# Fitting a Nanobody to an ENTH Domain Protein

A helical surface that mixes oily and charged side chains poses a chemical problem: a binder must shield the nonpolar groups from water without stranding charges that water would otherwise solvate. Our target, an ENTH domain-containing protein from Pancrustacea, offers such a surface, and our binder is a nanobody. All structures and binding effects described here come from computation rather than measurement.

Target sequence: MSTFIRRYAKYINEKAISYRTVAFDFCKVKRGKEDGTLRTMATDQLLKTLPVLQAQLDALLDFDCTANELTNGVINSAFMLLFRDLIRLFACYNDGIINLLEKYFEMNKKQITRVF

Starting nanobody: QVQLVESGGGSVQAGGSLRLSCAASGSTSGIIIMGWFRQAPGKEREGVAALAVFIGYAYYANSVKGRFTVSLDNAKNTVYLQMNSLKPEDTALYYCAALRFVSGSGQSYVIKYYWGQGTQVTVSA

The predicted pose of the binder on its target:
Amino acid sequence: MSTFIRRYAKYINEKAISYRTVAFDFCKVKRGKEDGTLRTMATDQLLKTLPVLQAQLDALLDFDCTANELTNGVINSAFMLLFRDLIRLFACYNDGIINLLEKYFEMNKKQITRVF
Amino acid sequence: QVQLVESGGGSVQAGGSLRLSCAASGSTSGIIIMGWFRQAPGKEREGVAALAVFIGYAYYANSVKGRFTVSLDNAKNTVYLQMNSLKPEDTALYYCAALRFVSGSGQSYVIKYYWGQGTQVTVSA
Repeated sequence: MSTFIRRYAKYINEKAISYRTVAFDFCKVKRGKEDGTLRTMATDQLLKTLPVLQAQLDALLDFDCTANELTNGVINSAFMLLFRDLIRLFACYNDGIINLLEKYFEMNKKQITRVF
Repeated sequence: QVQLVESGGGSVQAGGSLRLSCAASGSTSGIIIMGWFRQAPGKEREGVAALAVFIGYAYYANSVKGRFTVSLDNAKNTVYLQMNSLKPEDTALYYCAALRFVSGSGQSYVIKYYWGQGTQVTVSA
């Protein structure tokens, strides 16, 4: 129980930090036709945004619930909500990575080694 | 640190095939893209093919689509470039490159780019 609560608090904190950094919630970003989607994001913004998204994904992927932990109804319900977030974040991540991959051919070492 | 070692280059006549390999070693966790660039004498380095490691999505330069295929052996951290129907225009030094997310200060990541030494491909008319 305390391990789950600690991991959940870590994810919520990363989500709050991410929102303050990039001014939107990745779970609510529409795909495709909207300005600011990761699929069409410009290189400078993309290089700032993808590491932030990666941090959220890493926090979610730290969840490793055993069968025993999943028998708790509260933990099970919270896990299903986190799973929905994971699906949306991964879709955003895929869009961002495809965009980055297309820009990969045009990048130089200076642009890639820049730190935020 | 990540080390990239290319192999499989050589000389071949037009219409022939070669398979390049790039083995990644060292701190390979966090590699998100592996791919291939090439540079012919007197020309700028250009992208050839790349693979998004976790999603399996491949991206190709228009000049090589349908002829080249990039693939990954996850167990060996090795990316391959199968080059078919080779043309003299494909003659170049071929470099493997990788993008890796590395933990930065605090709660952020940085993106690092790694290059191999290159392997020569020469296609005779």

Numbering is sequential along each chain and follows no antibody scheme. The binder's three loops, CDR1, CDR2 and CDR3, do most of the contacting. Each design is made from, and compared with, the best so far, which we call the working design.

## CDR3 near the target's Glu14

The first design changes binder Gln107 to Arg, in CDR3, and this is predicted to stabilize the complex. The glutamine only brushes the target's Asn13, Glu14, Ile17 and Ala55. Arginine forms a salt bridge with Glu14 and packs against Ile17, probably because it combines a positive tip with a long, partly nonpolar stem. Arg107 enters the working design.

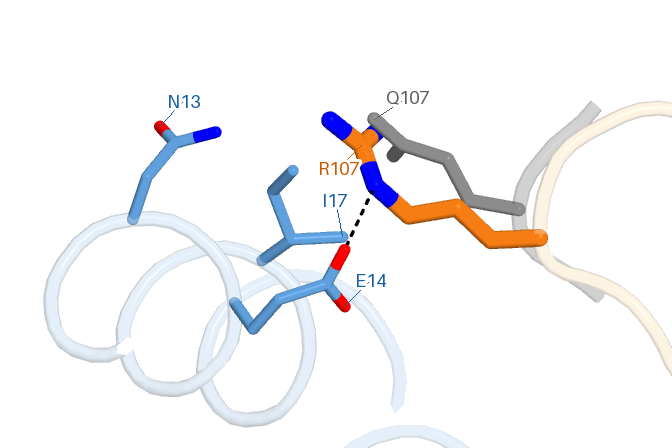
Binder Gln107 (old side chain, gray) to Arg (new, orange), with target residues Asn13, Glu14 and Ile17 in blue. The close-ups each come from a single predicted structure, whose polar contacts are dashed; the text counts only contacts that most of the models share.

## CDR2 and the end of CDR3

After mutation of Ala50 to Trp in CDR2, the binder is predicted to bind about as before. Alanine lies against the target's Tyr104 and Phe105, while tryptophan contacts Leu101, Phe105 and Met107. The binder also docks differently, so this is more than added bulk in a fixed interface. Ala50 stays.

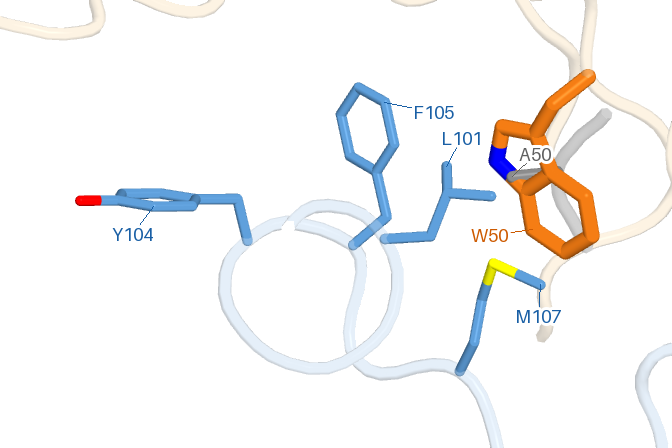
Ala50 to Trp, with the target's Leu101, Tyr104, Phe105 and Met107.

Given Tyr114 to Ala, at the end of CDR3, the variant is expected to equal the working design. Neither side chain makes steady contact with the target, so removing the ring appears to cost the interface nothing.

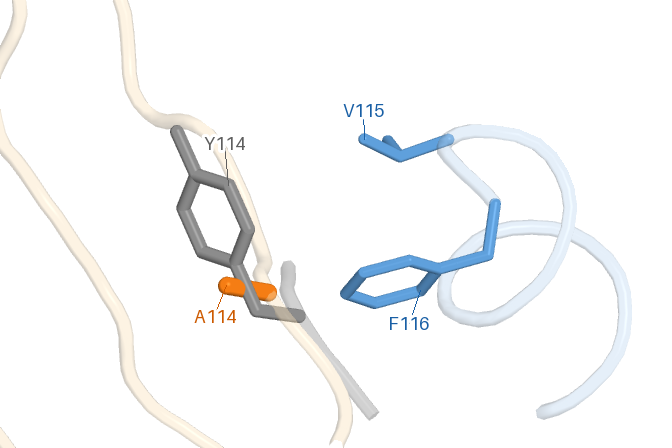
Tyr114 to Ala, with the target's Val115 and Phe116.

With Tyr114 to Val, predicted affinity holds steady. Valine also lacks a lasting contact, although the binder's framework Phe37 now packs against target Asn108. Position 114 seems to matter little for binding, and it remains tyrosine.

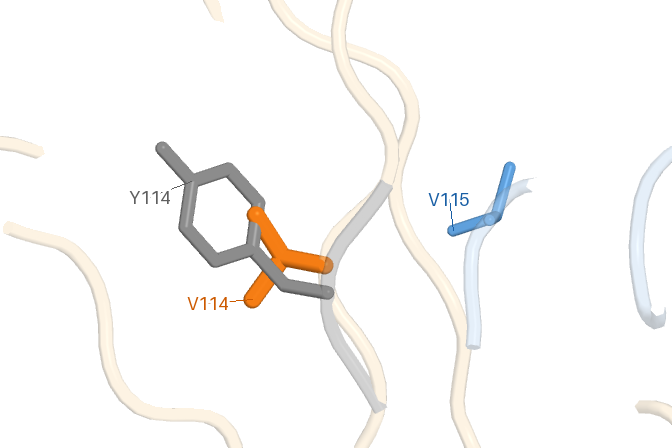
Tyr114 to Val, with the target's Val115.

For Tyr59 to Leu in CDR2, computed binding is judged equivalent. Leucine covers the same target residues as tyrosine, Leu101, Glu102 and Phe105, suggesting that this packing needs no aromatic ring. Elsewhere, binder Arg107 gains a hydrogen bond to target Ser18. The mutation is not kept.

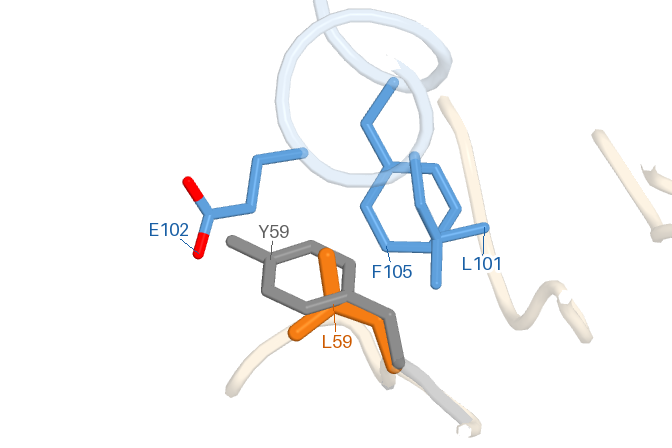
Tyr59 to Leu, with the target's Leu101, Glu102 and Phe105.

## Around the target's Tyr104

Changing Ile33 to Lys in CDR1 is predicted to destabilize the complex severely. Isoleucine nestles against the target's Leu100, Leu101 and Tyr104. With lysine, no reliable bound arrangement emerges, so there are no new contacts to inspect. A plausible cause is the cost of burying a charge among nonpolar groups with no acid to pair with it. Ile33 stays.

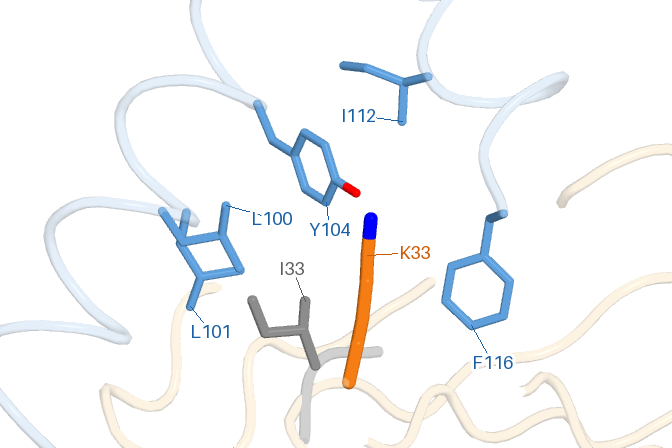
Ile33 to Lys, with the target's Leu100, Leu101, Tyr104, Ile112 and Phe116.

After Tyr113 to Lys in CDR3, the binder is predicted to bind about as tightly as before. Tyrosine packs against target Tyr104. Lysine instead hydrogen-bonds to the target backbone at Ile112, Thr113 and Phe116 and leans on Phe116, which binder Leu99 now also reaches. Backbone oxygens can partner an ammonium group, which may explain why lysine is tolerated here. The working design is unchanged.

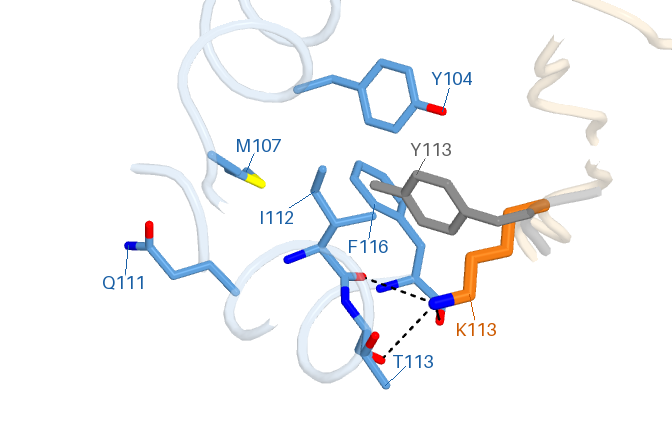
Tyr113 to Lys, with target residues including Tyr104, Ile112, Thr113 and Phe116.

Given Leu99 to Thr, also in CDR3, the variant is expected to match the working design. Leucine packs against the target's Leu100 and Tyr104, whereas the shorter threonine only grazes Tyr104. The contacts do not explain why this loss goes unpunished. Leu99 is retained.

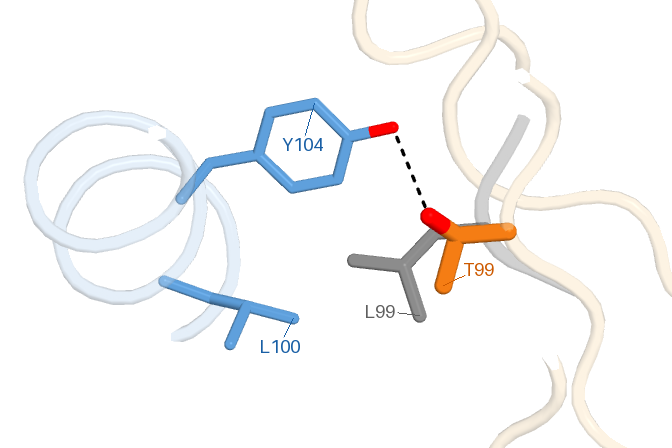
Leu99 to Thr, with the target's Leu100 and Tyr104.

With Tyr57 to Lys in CDR2 and Tyr113 to Trp in CDR3 introduced together, predicted affinity falls. Tyr57 covers the target's Ile98 and Leu101, while lysine makes only a glancing contact with Asn94. Trp113 keeps the contact with target Tyr104 and adds Phe116, but binder Leu99 loses Tyr104. Uncovering the nonpolar pair is a reasonable suspect, though this design cannot separate the two mutations. Both are dropped.

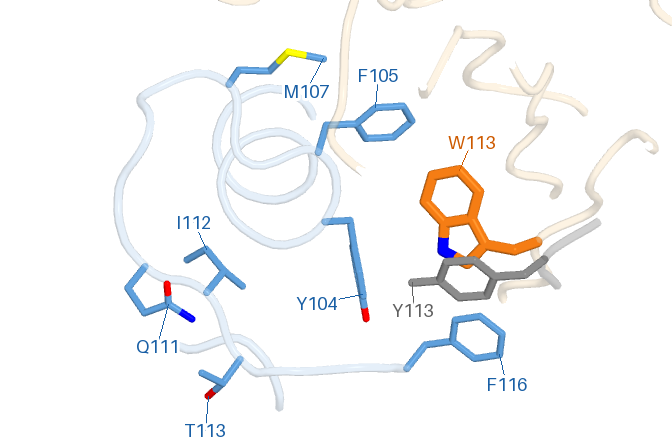
Tyr113 to Trp, with target residues including Tyr104, Ile112 and Phe116.

## Near the target's Leu50 and Leu100

For Phe101 to Gln in the binder's CDR3, computed binding is judged worse. The ring rests on the target's Leu50 and Gln54; glutamine scarcely reaches Pro51 and Gln54. Binder Tyr109 also loses its packing on target Ala55. A flexible amide is probably a poor substitute for a broad nonpolar face, and the phenylalanine stays.

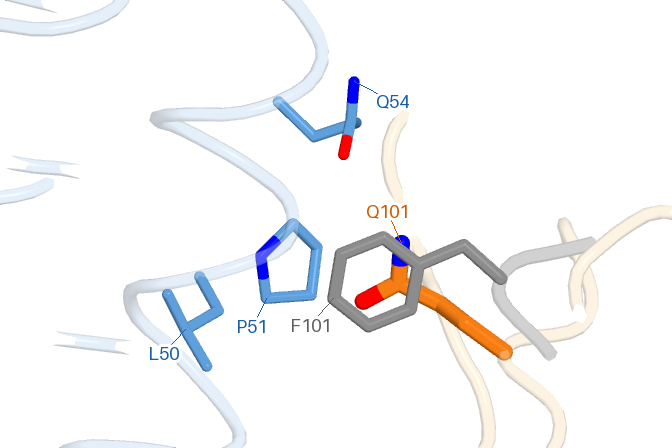
Phe101 to Gln, with the target's Leu50, Pro51 and Gln54.

Combining Ile32 to Tyr in CDR1 with Ala50 to Tyr in CDR2 is predicted to destabilize the complex greatly. Ile32 lightly touches the target's Gln54, Tyr93, Ile97 and Leu100, and Ala50 sits against Tyr104 and Phe105. The double mutant yields no dependable docking, so its contacts cannot tell us which tyrosine is at fault. Neither is kept.

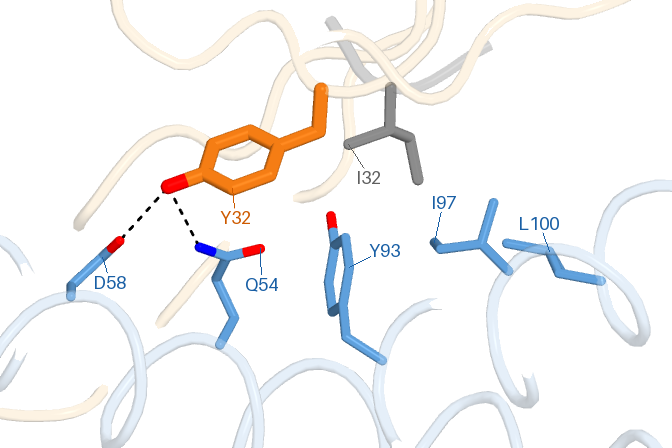
Ile32 to Tyr, with the target's Gln54, Asp58, Tyr93, Ile97 and Leu100.

After Ile111 to Phe in CDR3, the binder is predicted to bind more tightly. Isoleucine packs only on target Leu47, whereas phenylalanine spans Leu47, Leu50 and Leu100. The larger ring appears to fill this cluster of leucines more completely. Binder Tyr57 also gains a hydrogen bond to target Glu102. Phe111 joins Arg107 in the working design.

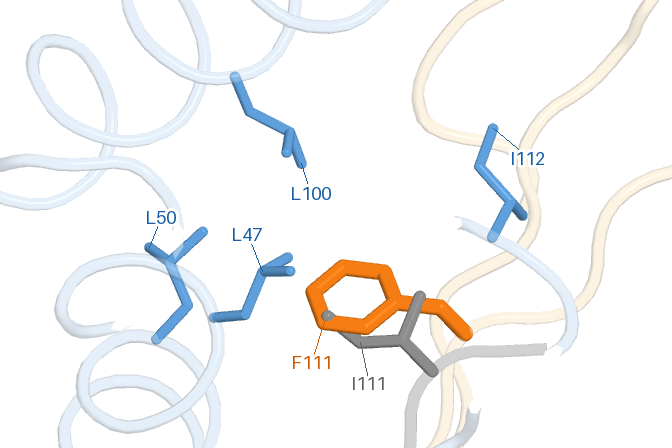
Ile111 to Phe, with the target's Leu47, Leu50, Leu100 and Ile112.

## Along the target's Leu101 helix

Given Ala50 to Tyr alone, the variant is expected to fall far short of the working design. Alanine here fits against the target's Leu101, Tyr104 and Phe105, and with tyrosine no trustworthy complex is found. This mutation could therefore account for the earlier double mutant's result, leaving Tyr32 unjudged. Size alone is no explanation, since tryptophan is tolerated. Perhaps the original docking has little room here, and only tryptophan finds an alternative. Ala50 stays.

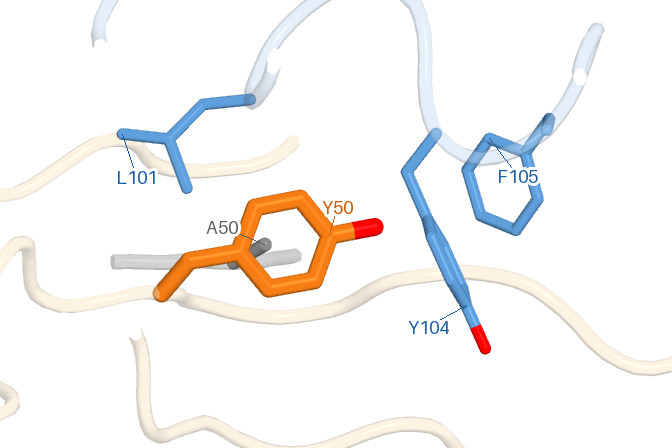
Ala50 to Tyr, with the target's Leu101, Tyr104 and Phe105.

With Tyr59 to Arg in CDR2 and Tyr113 to Asn in CDR3, predicted affinity rises sharply. Arginine preserves the tyrosine's packing on the target's Leu101, Glu102 and Phe105 and adds salt bridges to Glu102 and Glu106. Asparagine preserves packing on target Tyr104 and Ile112 and adds a hydrogen bond to Tyr104.

The binder's framework engages too: Phe37 packs on target Ile112 and Glu44 hydrogen-bonds to Asn108, though Arg45 comes close to the similarly charged Lys109. Adding polar bonds without surrendering packing is a plausible source of the gain, but neither mutation is tested alone, so the credit belongs to the pair. Both are carried forward.

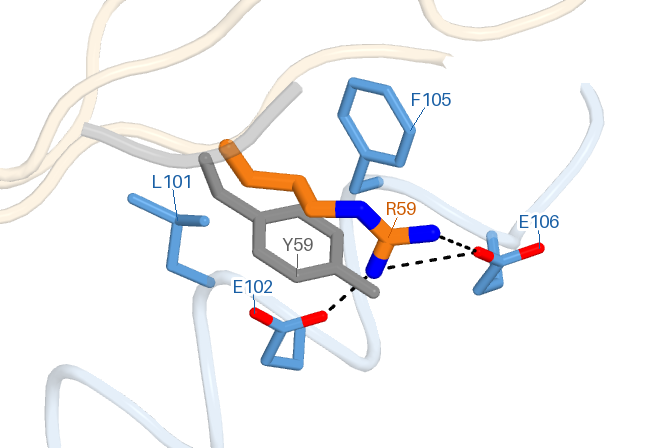
Tyr59 to Arg, with the target's Leu101, Glu102, Phe105 and Glu106.

For Tyr57 to Ala in CDR2, computed binding is judged much worse. Tyrosine packs on the target's Ile98, Leu101 and Glu102 and hydrogen-bonds to Glu102; alanine hardly reaches Leu101. Binder Ala50 trades Leu101 for Tyr104 and Phe105, binder Ile55 picks up Ile98, and the framework contacts with Ile112 and Asn108 disappear. Together with the Lys57 design, this suggests that the ring anchors CDR2. Tyr57 stays.

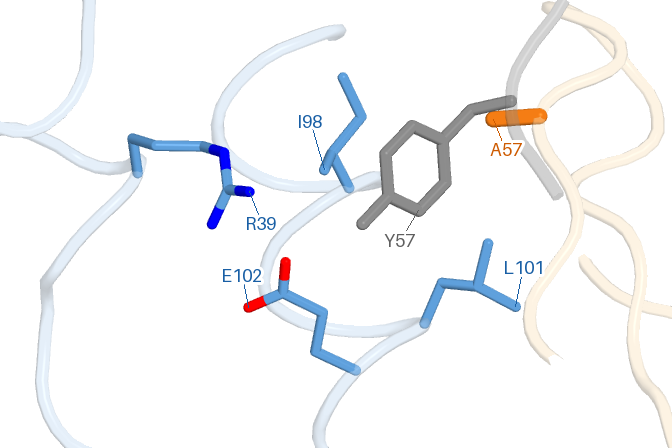
Tyr57 to Ala, with the target's Arg39, Ile98, Leu101 and Glu102.

Changing Leu51 to Phe in CDR2 is predicted to destabilize the complex. Both side chains make only marginal contact with target Leu101, so direct contacts do not explain the loss. Binder Tyr57 does lose its packing on target Glu102, which hints that the ring disturbs the loop. Leu51 stays.

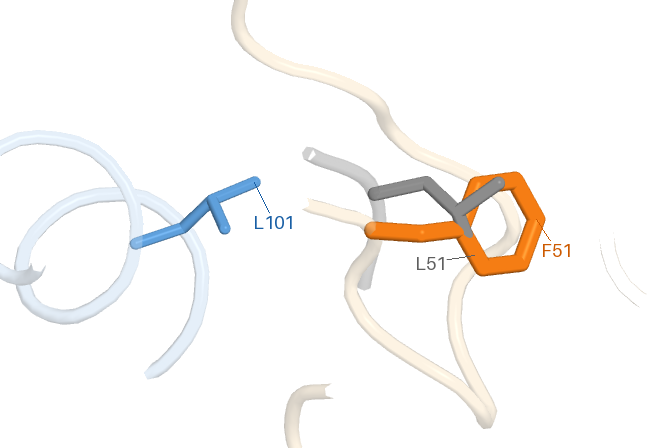
Leu51 to Phe, with the target's Leu101.

## What the target asks of a binder

The best design carries Tyr59 to Arg, Gln107 to Arg, Ile111 to Phe and Tyr113 to Asn. Its interface is modelled with confidence, and it is predicted to bind far better than the starting nanobody.

Final nanobody: QVQLVESGGGSVQAGGSLRLSCAASGSTSGIIIMGWFRQAPGKEREGVAALAVFIGYARYANSVKGRFTVSLDNAKNTVYLQMNSLKPEDTALYYCAALRFVSGSGRSYVFKNYWGQGTQVTVSA

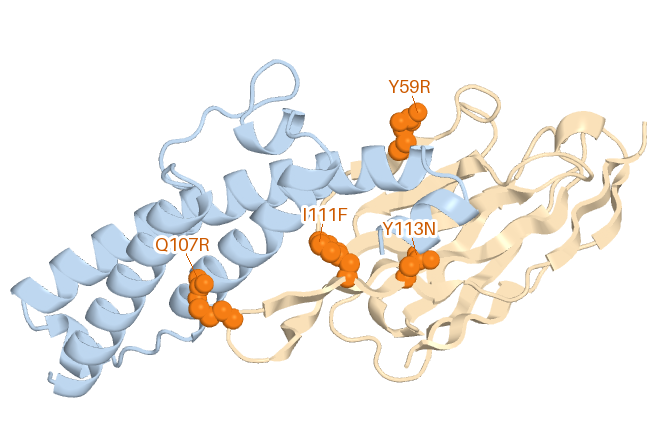
The whole final complex, with the target pale blue, the binder pale orange and the side chains that differ from the start as orange spheres.

The predictions favor nonpolar cover for the target's nonpolar surface. Binder Ile33 suits the patch formed by Leu100, Leu101 and Tyr104. Aromatic rings suit three other binder positions: Tyr57 over Ile98 and Leu101, Phe101 over Leu50 and Gln54, and Phe111 among Leu47, Leu50 and Leu100. Binder Tyr109 also packs on target Pro51, Gln54 and Ala55 and hydrogen-bonds to Asp58, but its importance is untested.

Around this core, the predictions favor arginine where the target offers glutamate: at binder position 107 for Glu14 and, in combination with Asn113, at position 59 for Glu102 and Glu106. Binder positions 99 and 114 tolerate the smaller residues tried, with no predicted gain.

The predictions disfavor lysine at binder position 33, alanine in place of Tyr57, glutamine in place of Phe101, tyrosine at 50 and phenylalanine at 51. Overall, they favor keeping the nonpolar core covered, adding bulk only where there is surface to receive it, and giving each new charge a partner.